# Nanobody variants against a Streptomyces chorismate mutase domain-containing protein

The target was a chorismate mutase domain-containing protein from Streptomyces.

Target sequence (possibly a single domain): MTSLPETTGTPDTAPVAAGTAPVAAPQGWARKPSTAPTGSIPEHERMITDARERIDTIDDRIIGLIQERSAVSAVVQKARVEAGGRRVNLSREMEVLSHYRDALGKQGTTLAMTLLELSRGRV

Starting nanobody, numbered sequentially like the target: EVQLVESGGGLVQPGRSLTLSCAASGFDFEEHVMGWYRQAPGKQRELVAAIIDEYGLYADSVKGRFTISRDNAKNSIYLQMNSLRPEDTALYYCAASPNSSHRYKYWGQGTQVTVSS

Folding the sequences together gives this model.
Amino acid sequence: MTSLPETTGTPDTAPVAAGTAPVAAPQGWARKPSTAPTGSIPEHERMITDARERIDTIDDRIIGLIQERSAVSAVVQKARVEAGGRRVNLSREMEVLSHYRDALGKQGTTLAMTLLELSRGRV
Amino acid sequence: EVQLVESGGGLVQPGRSLTLSCAASGFDFEEHVMGWYRQAPGKQRELVAAIIDEYGLYADSVKGRFTISRDNAKNSIYLQMNSLRPEDTALYYCAASPNSSHRYKYWGQGTQVTVSS
């Protein structure tokens, strides 16, 4: 095993994990003094930071989907009112609550109720 | 054996209140949506109120006047009916559906509510 990664210049700051671990499967960094220009962040701190950024992105998408859901619901409600009907009926709201509860449990019921309230405005 | 037993119906004057009760047995009460339907003479049966977990949902015609509630310890649901109107006159049915289903599977025999001067 003479082929070592040439990543001896690991910085002390949070580099993106790019090298290879000599024995371990992932790009691991040995804890040794380094001539890297900046300090390095421990691997677990980098993993946490990356995961939080992914969660933030997912949350933005969730918020966007909720806003889209409310907008589509408003279009449907407007169309029903213009055709002489009223807003979404009780059976439809029950289907939404049951769908979320089936997927997410009792907290899904709470989430679905909040989504319905957002679509209707404050009641 | 599954049973849904309604009670509390009667004859009342417009503007008055009634409370309907439904006692349930023979199924996992907390894992079912419970609801009240009503059927007036010559009309289709309609869902009036339903409760899933702690959340009540209402038809527009009764929203603000009726309140559904559930007592899991007594395996019972209630319908508080305030500000009753002649158009609320109907046979009221208790119904139950598993939470994972959109079809009511169990039905009571009904209790009559009559609102007239």

All structures and binding outcomes here were computed rather than measured.

## Trial 1: Y55L + H102Y

Following Y55L + H102Y, the complex was predicted to be less stable than with the starting design, which remained the current lead. Binder Y55 in CDR2 had rested against target T109, T110 and M113 and hydrogen-bonded to T110, while H102 in CDR3 had touched target E95. Leucine lacks tyrosine's ring and hydroxyl, a plausible cost, but the variant could not be placed reliably and either change could have been responsible.

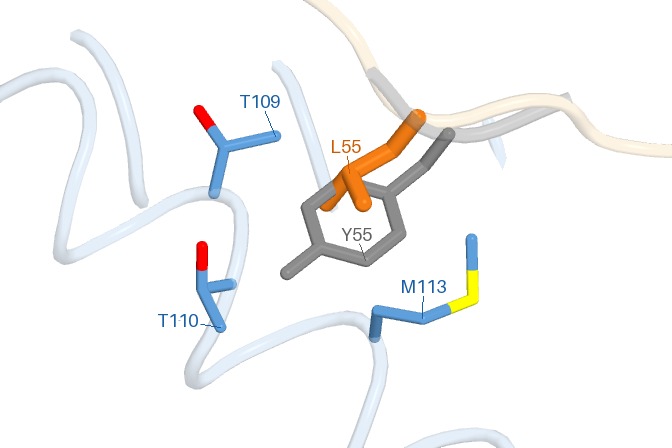
Y55L beside target T109, T110 and M113, with the old side chain gray, the new one orange and target residues blue. Here and below, any dashes link polar atoms that lie close in one sampled model; the text follows the consensus of the predictions, so the two can differ.

## Trial 2: A50K + L57Q

The A50K + L57Q variant, modelled with the target, was seemingly a much weaker binder than the current lead and was dropped. In CDR2, A50 had sat against target M94, and L57 against target L90, E93, M94, L97 and M113. A long, charged lysine may not have fitted where alanine met methionine, though no dependable model of the new contacts emerged.

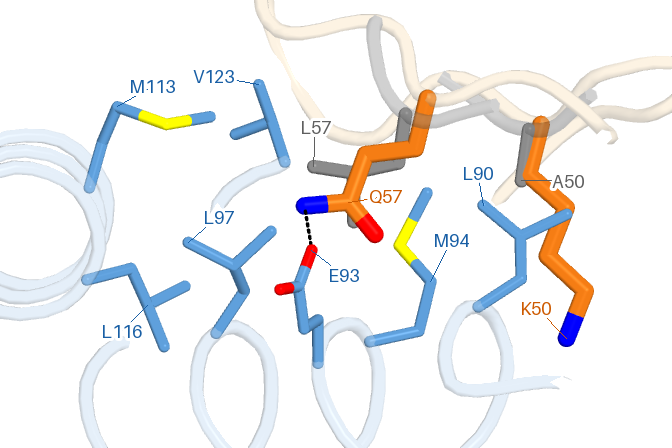
A50K and L57Q with target L90, E93, M94, L97, M113, L116 and V123.

## Trial 3: D53T + Y58W

With D53T + Y58W, predicted binding went down sharply, so the current lead stood. Binder D53 in CDR2 had formed a salt bridge with target R101, hydrogen-bonded to T109 and touched K106, whereas binder Y58 had only grazed target L90. Threonine cannot supply that negative charge, making D53T the likelier culprit, although the variant's binding geometry was uncertain.

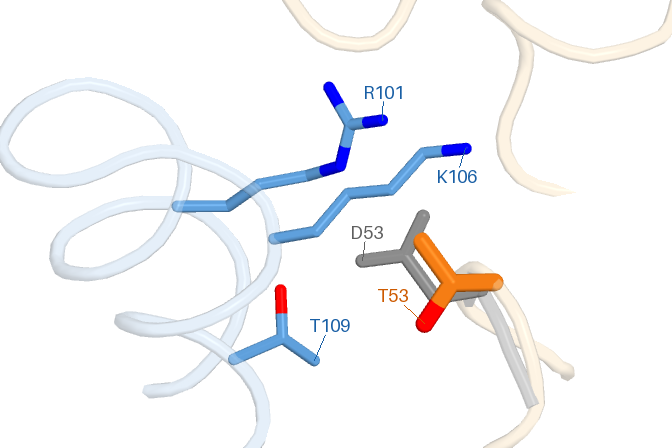
D53T overlaid on the earlier design's pose, with target R101, K106 and T109.

## Trial 4: A59I + N99D

Following A59I + N99D, the modelled complex was about as stable as the current lead's, and neither change was kept. The larger isoleucine in CDR2 turned a glancing contact with target L90 into hydrophobic packing. In CDR3, N99 had leaned on target R101, but D99 found no lasting partner. Meanwhile, binder S100 gained packing against target S98 and a hydrogen bond to D102, and binder H102 reached target M94. The gains and the loss may have cancelled out.

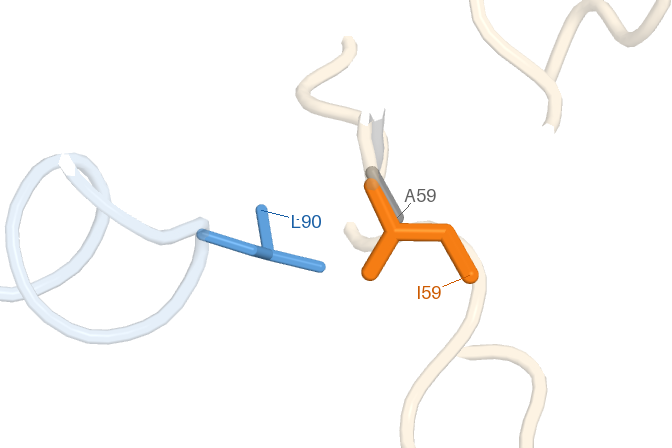
A59I beside target L90.

## Trial 5: I52S + Y58L

Modelled with the target, the I52S + Y58L variant appeared to bind far more weakly than the current lead and was set aside. Binder I52 in CDR2 had nestled against target L97, R101 and T109, while binder Y58 had little contact to lose. A small, polar serine probably could not replace the isoleucine's packing, but there was no trustworthy placement to confirm that.

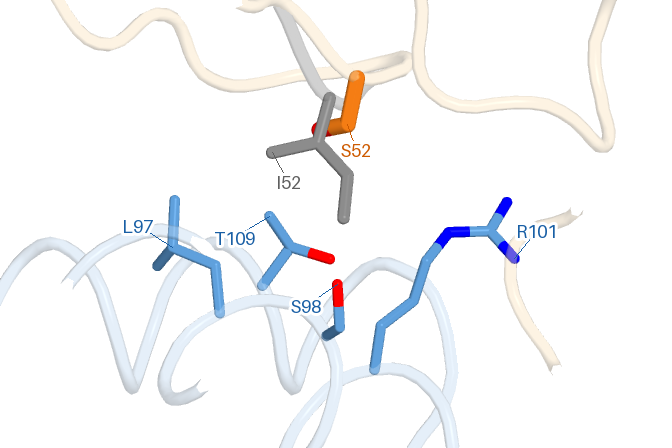
I52S overlaid on the earlier design's pose, with target L97, S98, R101 and T109.

## Trial 6: L57R + S97P

With L57R + S97P, predicted binding stayed roughly where it was, and the current lead was retained. Binder R57 gave up leucine's contact with target L90 but kept M94, L97 and M113 and formed a salt bridge with E93. Arginine suits such a mixed surface because its hydrocarbon stem can pack while its tip pairs with an acid.

Neither serine nor proline at binder position 97 in CDR3 engaged the target steadily. Elsewhere, binder E30 lost its salt bridge with target K106, and binder N99 came away from target R101, perhaps offsetting the new charge pair.

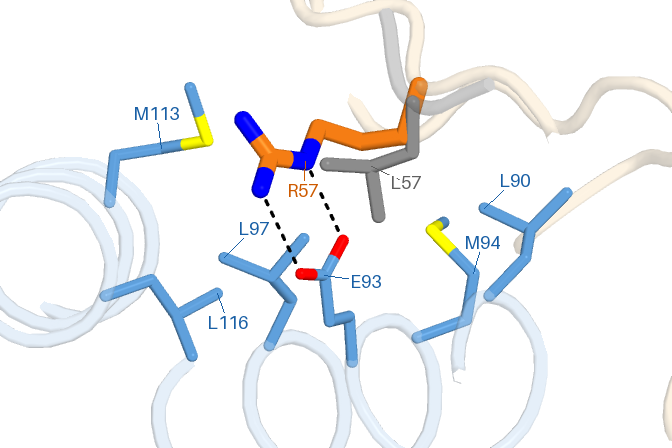
L57R among target L90, E93, M94, L97, M113 and L116.

## Trial 7: I52R + N99Q

Following I52R + N99Q, the complex was computed to be far less stable than the current lead's, and both changes were discarded. Binder I52 and N99 had each touched target R101. Arginine at 52 would bring extra length and a like charge to that spot, which could explain the drop, although the new arrangement was unresolved.

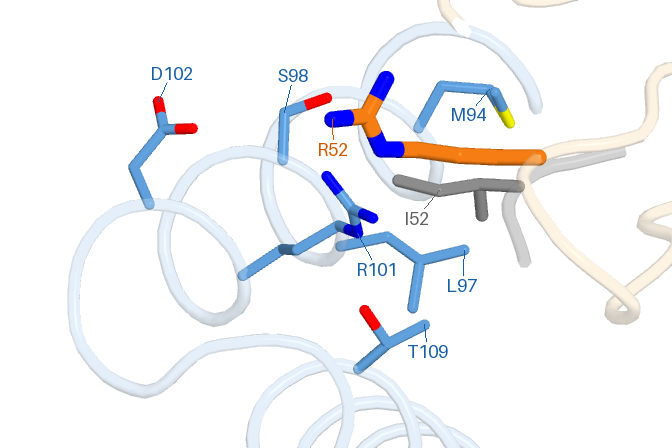
I52R with target M94, L97, S98, R101, D102 and T109.

## Trial 8: D53Y + Y104D

The modelled D53Y + Y104D variant was seemingly a weaker binder than the current lead and was not kept. Binder Y104 in CDR3 had only brushed target M94, so losing the salt bridge from D53 to target R101 was the more obvious liability. Without a reliable pose, an effect of Y104D on the loop could not be excluded.

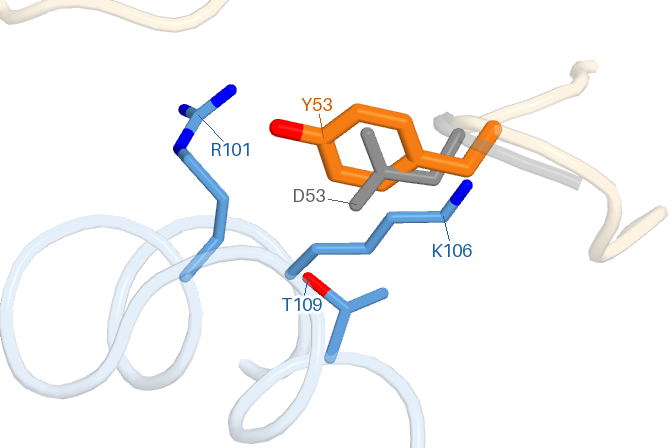
D53Y beside target R101, K106 and T109.

## Trial 9: E31H + I52W

With E31H + I52W, expected binding fell steeply, leaving the current lead in place. Binder E31 in CDR1 had supplied a second salt bridge to target R101, which histidine could not reproduce. Tryptophan may also have been too bulky for the space I52 had filled beside target L97, R101 and T109. The model was too uncertain to separate these explanations.

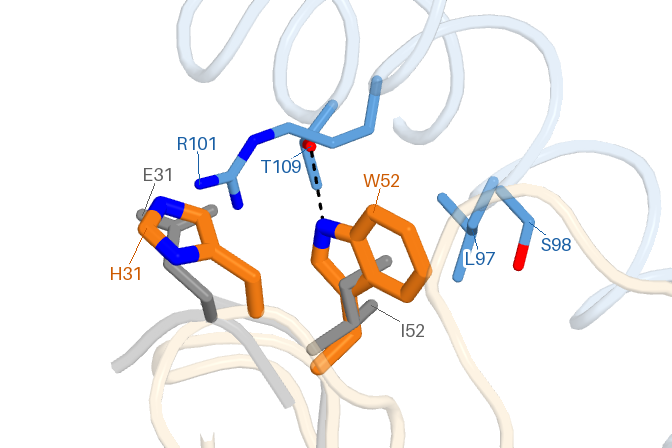
E31H and I52W with target L97, S98, R101 and T109.

## Trial 10: D53E + Y58R

Following D53E + Y58R, the predicted complex was much less stable, and the current lead stayed. Glutamate preserved the charge, but its extra methylene may have spoiled the fit to target R101 and T109. Alternatively, arginine at 58 may have disturbed CDR2. The variant had no well-defined pose, and the pair did not establish whether glutamate alone would be tolerated.

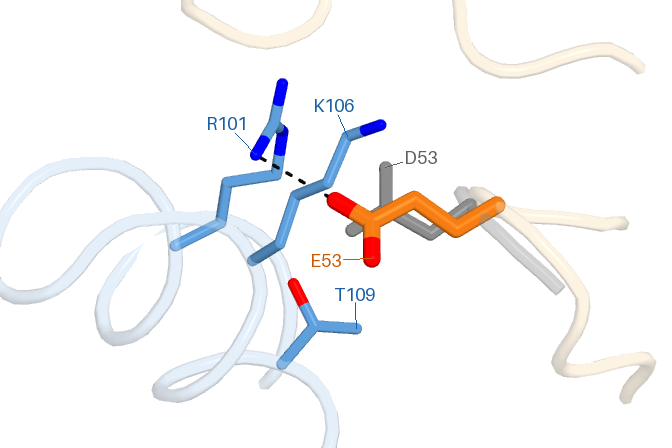
D53E beside target R101, K106 and T109.

## Trial 11: D53Y + L57F

The D53Y + L57F variant, as modelled, looked like a far weaker binder than the current lead and was dropped. It removed an acid facing target R101 and put a rigid ring where leucine had lain along the target helix from L90 to L97. The drop exceeded that of D53Y + Y104D, suggesting that the accompanying change mattered, but no reliable contacts were available to show how.

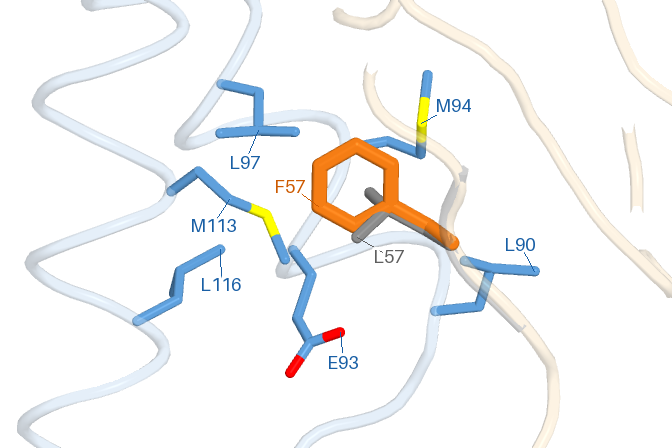
L57F overlaid on the earlier design's pose, with target L90, E93, M94, L97, M113 and L116.

## Trial 12: D53Q + H102N

With D53Q + H102N, computed binding went down, so the current lead was unchanged. Glutamine can hydrogen-bond but cannot form aspartate's salt bridge with target R101, and asparagine offers less surface than the histidine that had met target E95. Either could have contributed, and the variant's position on the target remained unclear.

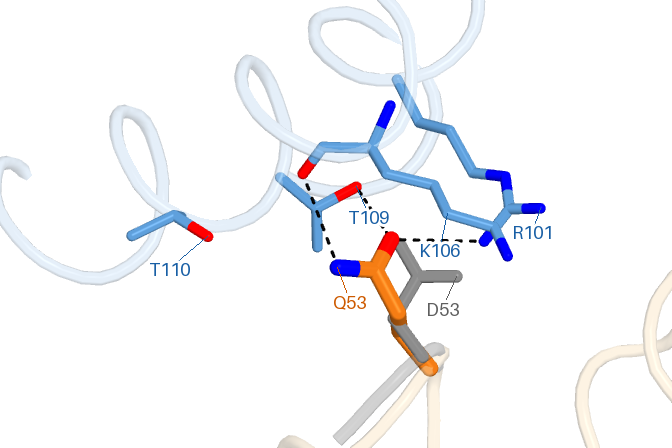
D53Q with target R101, K106, T109 and T110.

## Trial 13: L57D + S97R

Following L57D + S97R, the complex was predicted to be more stable, and this variant became the current lead. Of leucine's packing partners, binder D57 kept only target L90, and it sat near the like charge of target E93. However, it formed a salt bridge with target R120, which was no longer close to the positive charge of binder K63.

Where serine had made no steady contact, the longer binder R97 hydrogen-bonded to target S98 and the backbone of M94. Backbone hydrogen bonds also appeared between binder E30 and target R101, and between binder N99 and target S98, while binder D53 stopped touching target K106. The new polar links probably outweighed the lost packing, though neither change could be credited alone.

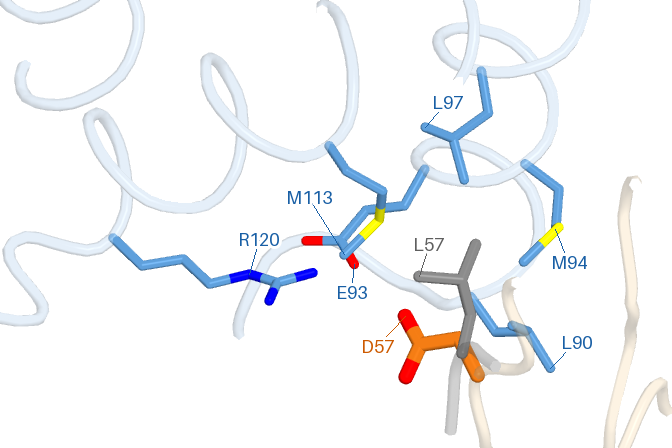
L57D among target L90, E93, M94, L97, M113 and R120.

## Trial 14: D53R + N99R

Modelled in complex, the D53R + N99R variant seemed a much weaker binder, so the current lead kept only L57D + S97R. Binder D53 and N99 had both lain against target R101. Placing two arginines there would replace a salt bridge with a cluster of positive charges. Repulsion was a reasonable inference, although no convincing pose supported it.

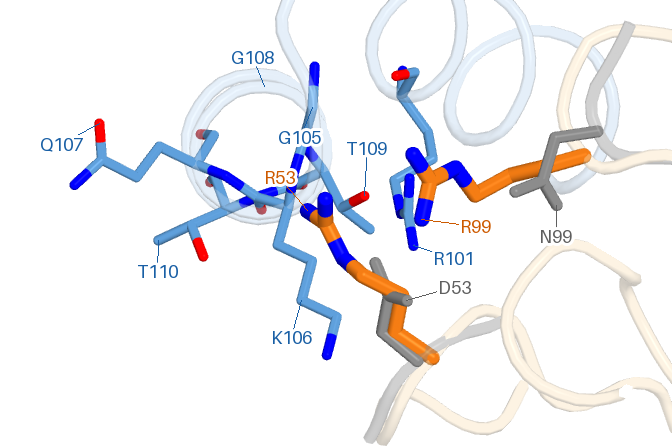
D53R and N99R overlaid on the earlier design's pose, with target R101 and G105 through T110.

## Trial 15: E31W + N99W

With E31W + N99W, predicted binding dropped far below that of the current lead, and neither change was carried forward. E31W removed an acid that had paired with target R101, while N99W put a very large ring where asparagine had met target S98 and R101. Lost charge pairing, crowding or both may have hurt, but the new contacts could not be determined.

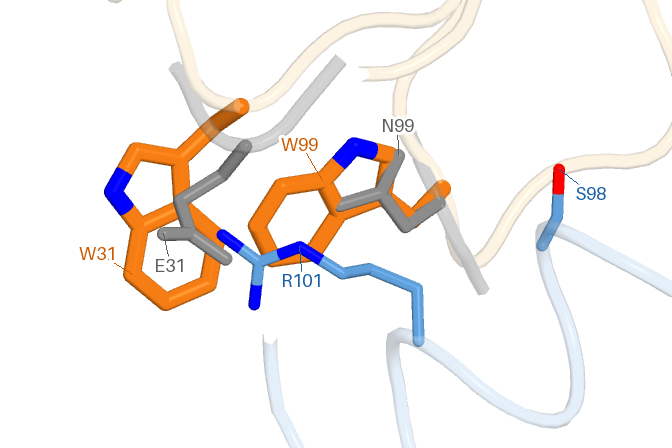
E31W and N99W beside target S98 and R101.

## Trial 16: D57R + N99F

Following D57R + N99F, the modelled complex was more stable, and the variant became the current lead. Binder R57 gave up aspartate's contacts with target L90 and R120, but turned the like-charge encounter with E93 into a salt bridge and lay against M94, L97 and V123.

Binder F99 kept the backbone hydrogen bond to target S98 and spread its packing across S98, R101 and D102, plausibly because a flat ring covers more helix surface than asparagine. Framework D60 also met target V88, while binder E30 lost its backbone hydrogen bond to target R101. Both changes made sensible contacts, but their contributions were not isolated.

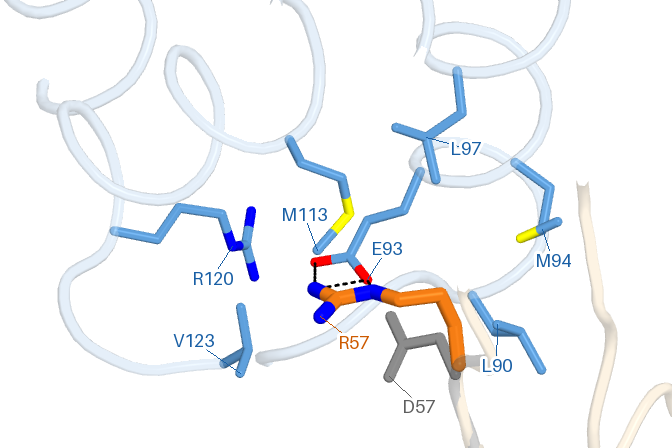
D57R among target L90, E93, M94, L97, M113, R120 and V123.

## The best design and what the predictions favored

The best design overall carried L57R + S97R + N99F relative to the start and was predicted to bind far better, with moderate confidence in its modelled interface.

Final sequence: EVQLVESGGGLVQPGRSLTLSCAASGFDFEEHVMGWYRQAPGKQRELVAAIIDEYGRYADSVKGRFTISRDNAKNSIYLQMNSLRPEDTALYYCAARPFSSHRYKYWGQGTQVTVSS

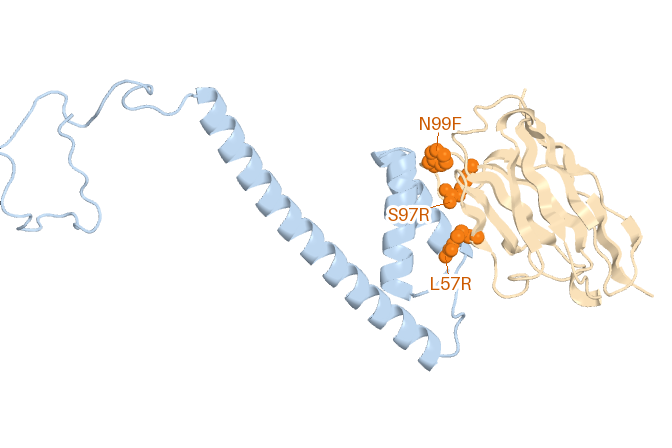
The whole final complex, with the target pale blue, the binder pale orange and side chains that differ from the start as orange spheres.

The predictions favored acids facing the target's basic patch: binder E31 and D53 at target R101, and binder E30 at target K106. Beside these, they favored a small A50 against target M94, a medium-sized hydrophobic I52 against the target's helices, and an aromatic Y55 hydrogen-bonding to target T110. Every variant that replaced binder I52 or D53 fared worse, although each also carried a second change.

Binder position 57 was more adaptable, with aspartate able to pair with target R120 and arginine with target E93. The preferred combination had arginine there, a long hydrogen-bond donor, R97, reaching target M94 and S98, and an aromatic F99 lying across target S98, R101 and D102.

The predictions argued against removing the acids around target R101, crowding it with positive charges, or putting very small, charged or oversized side chains at binder position 52.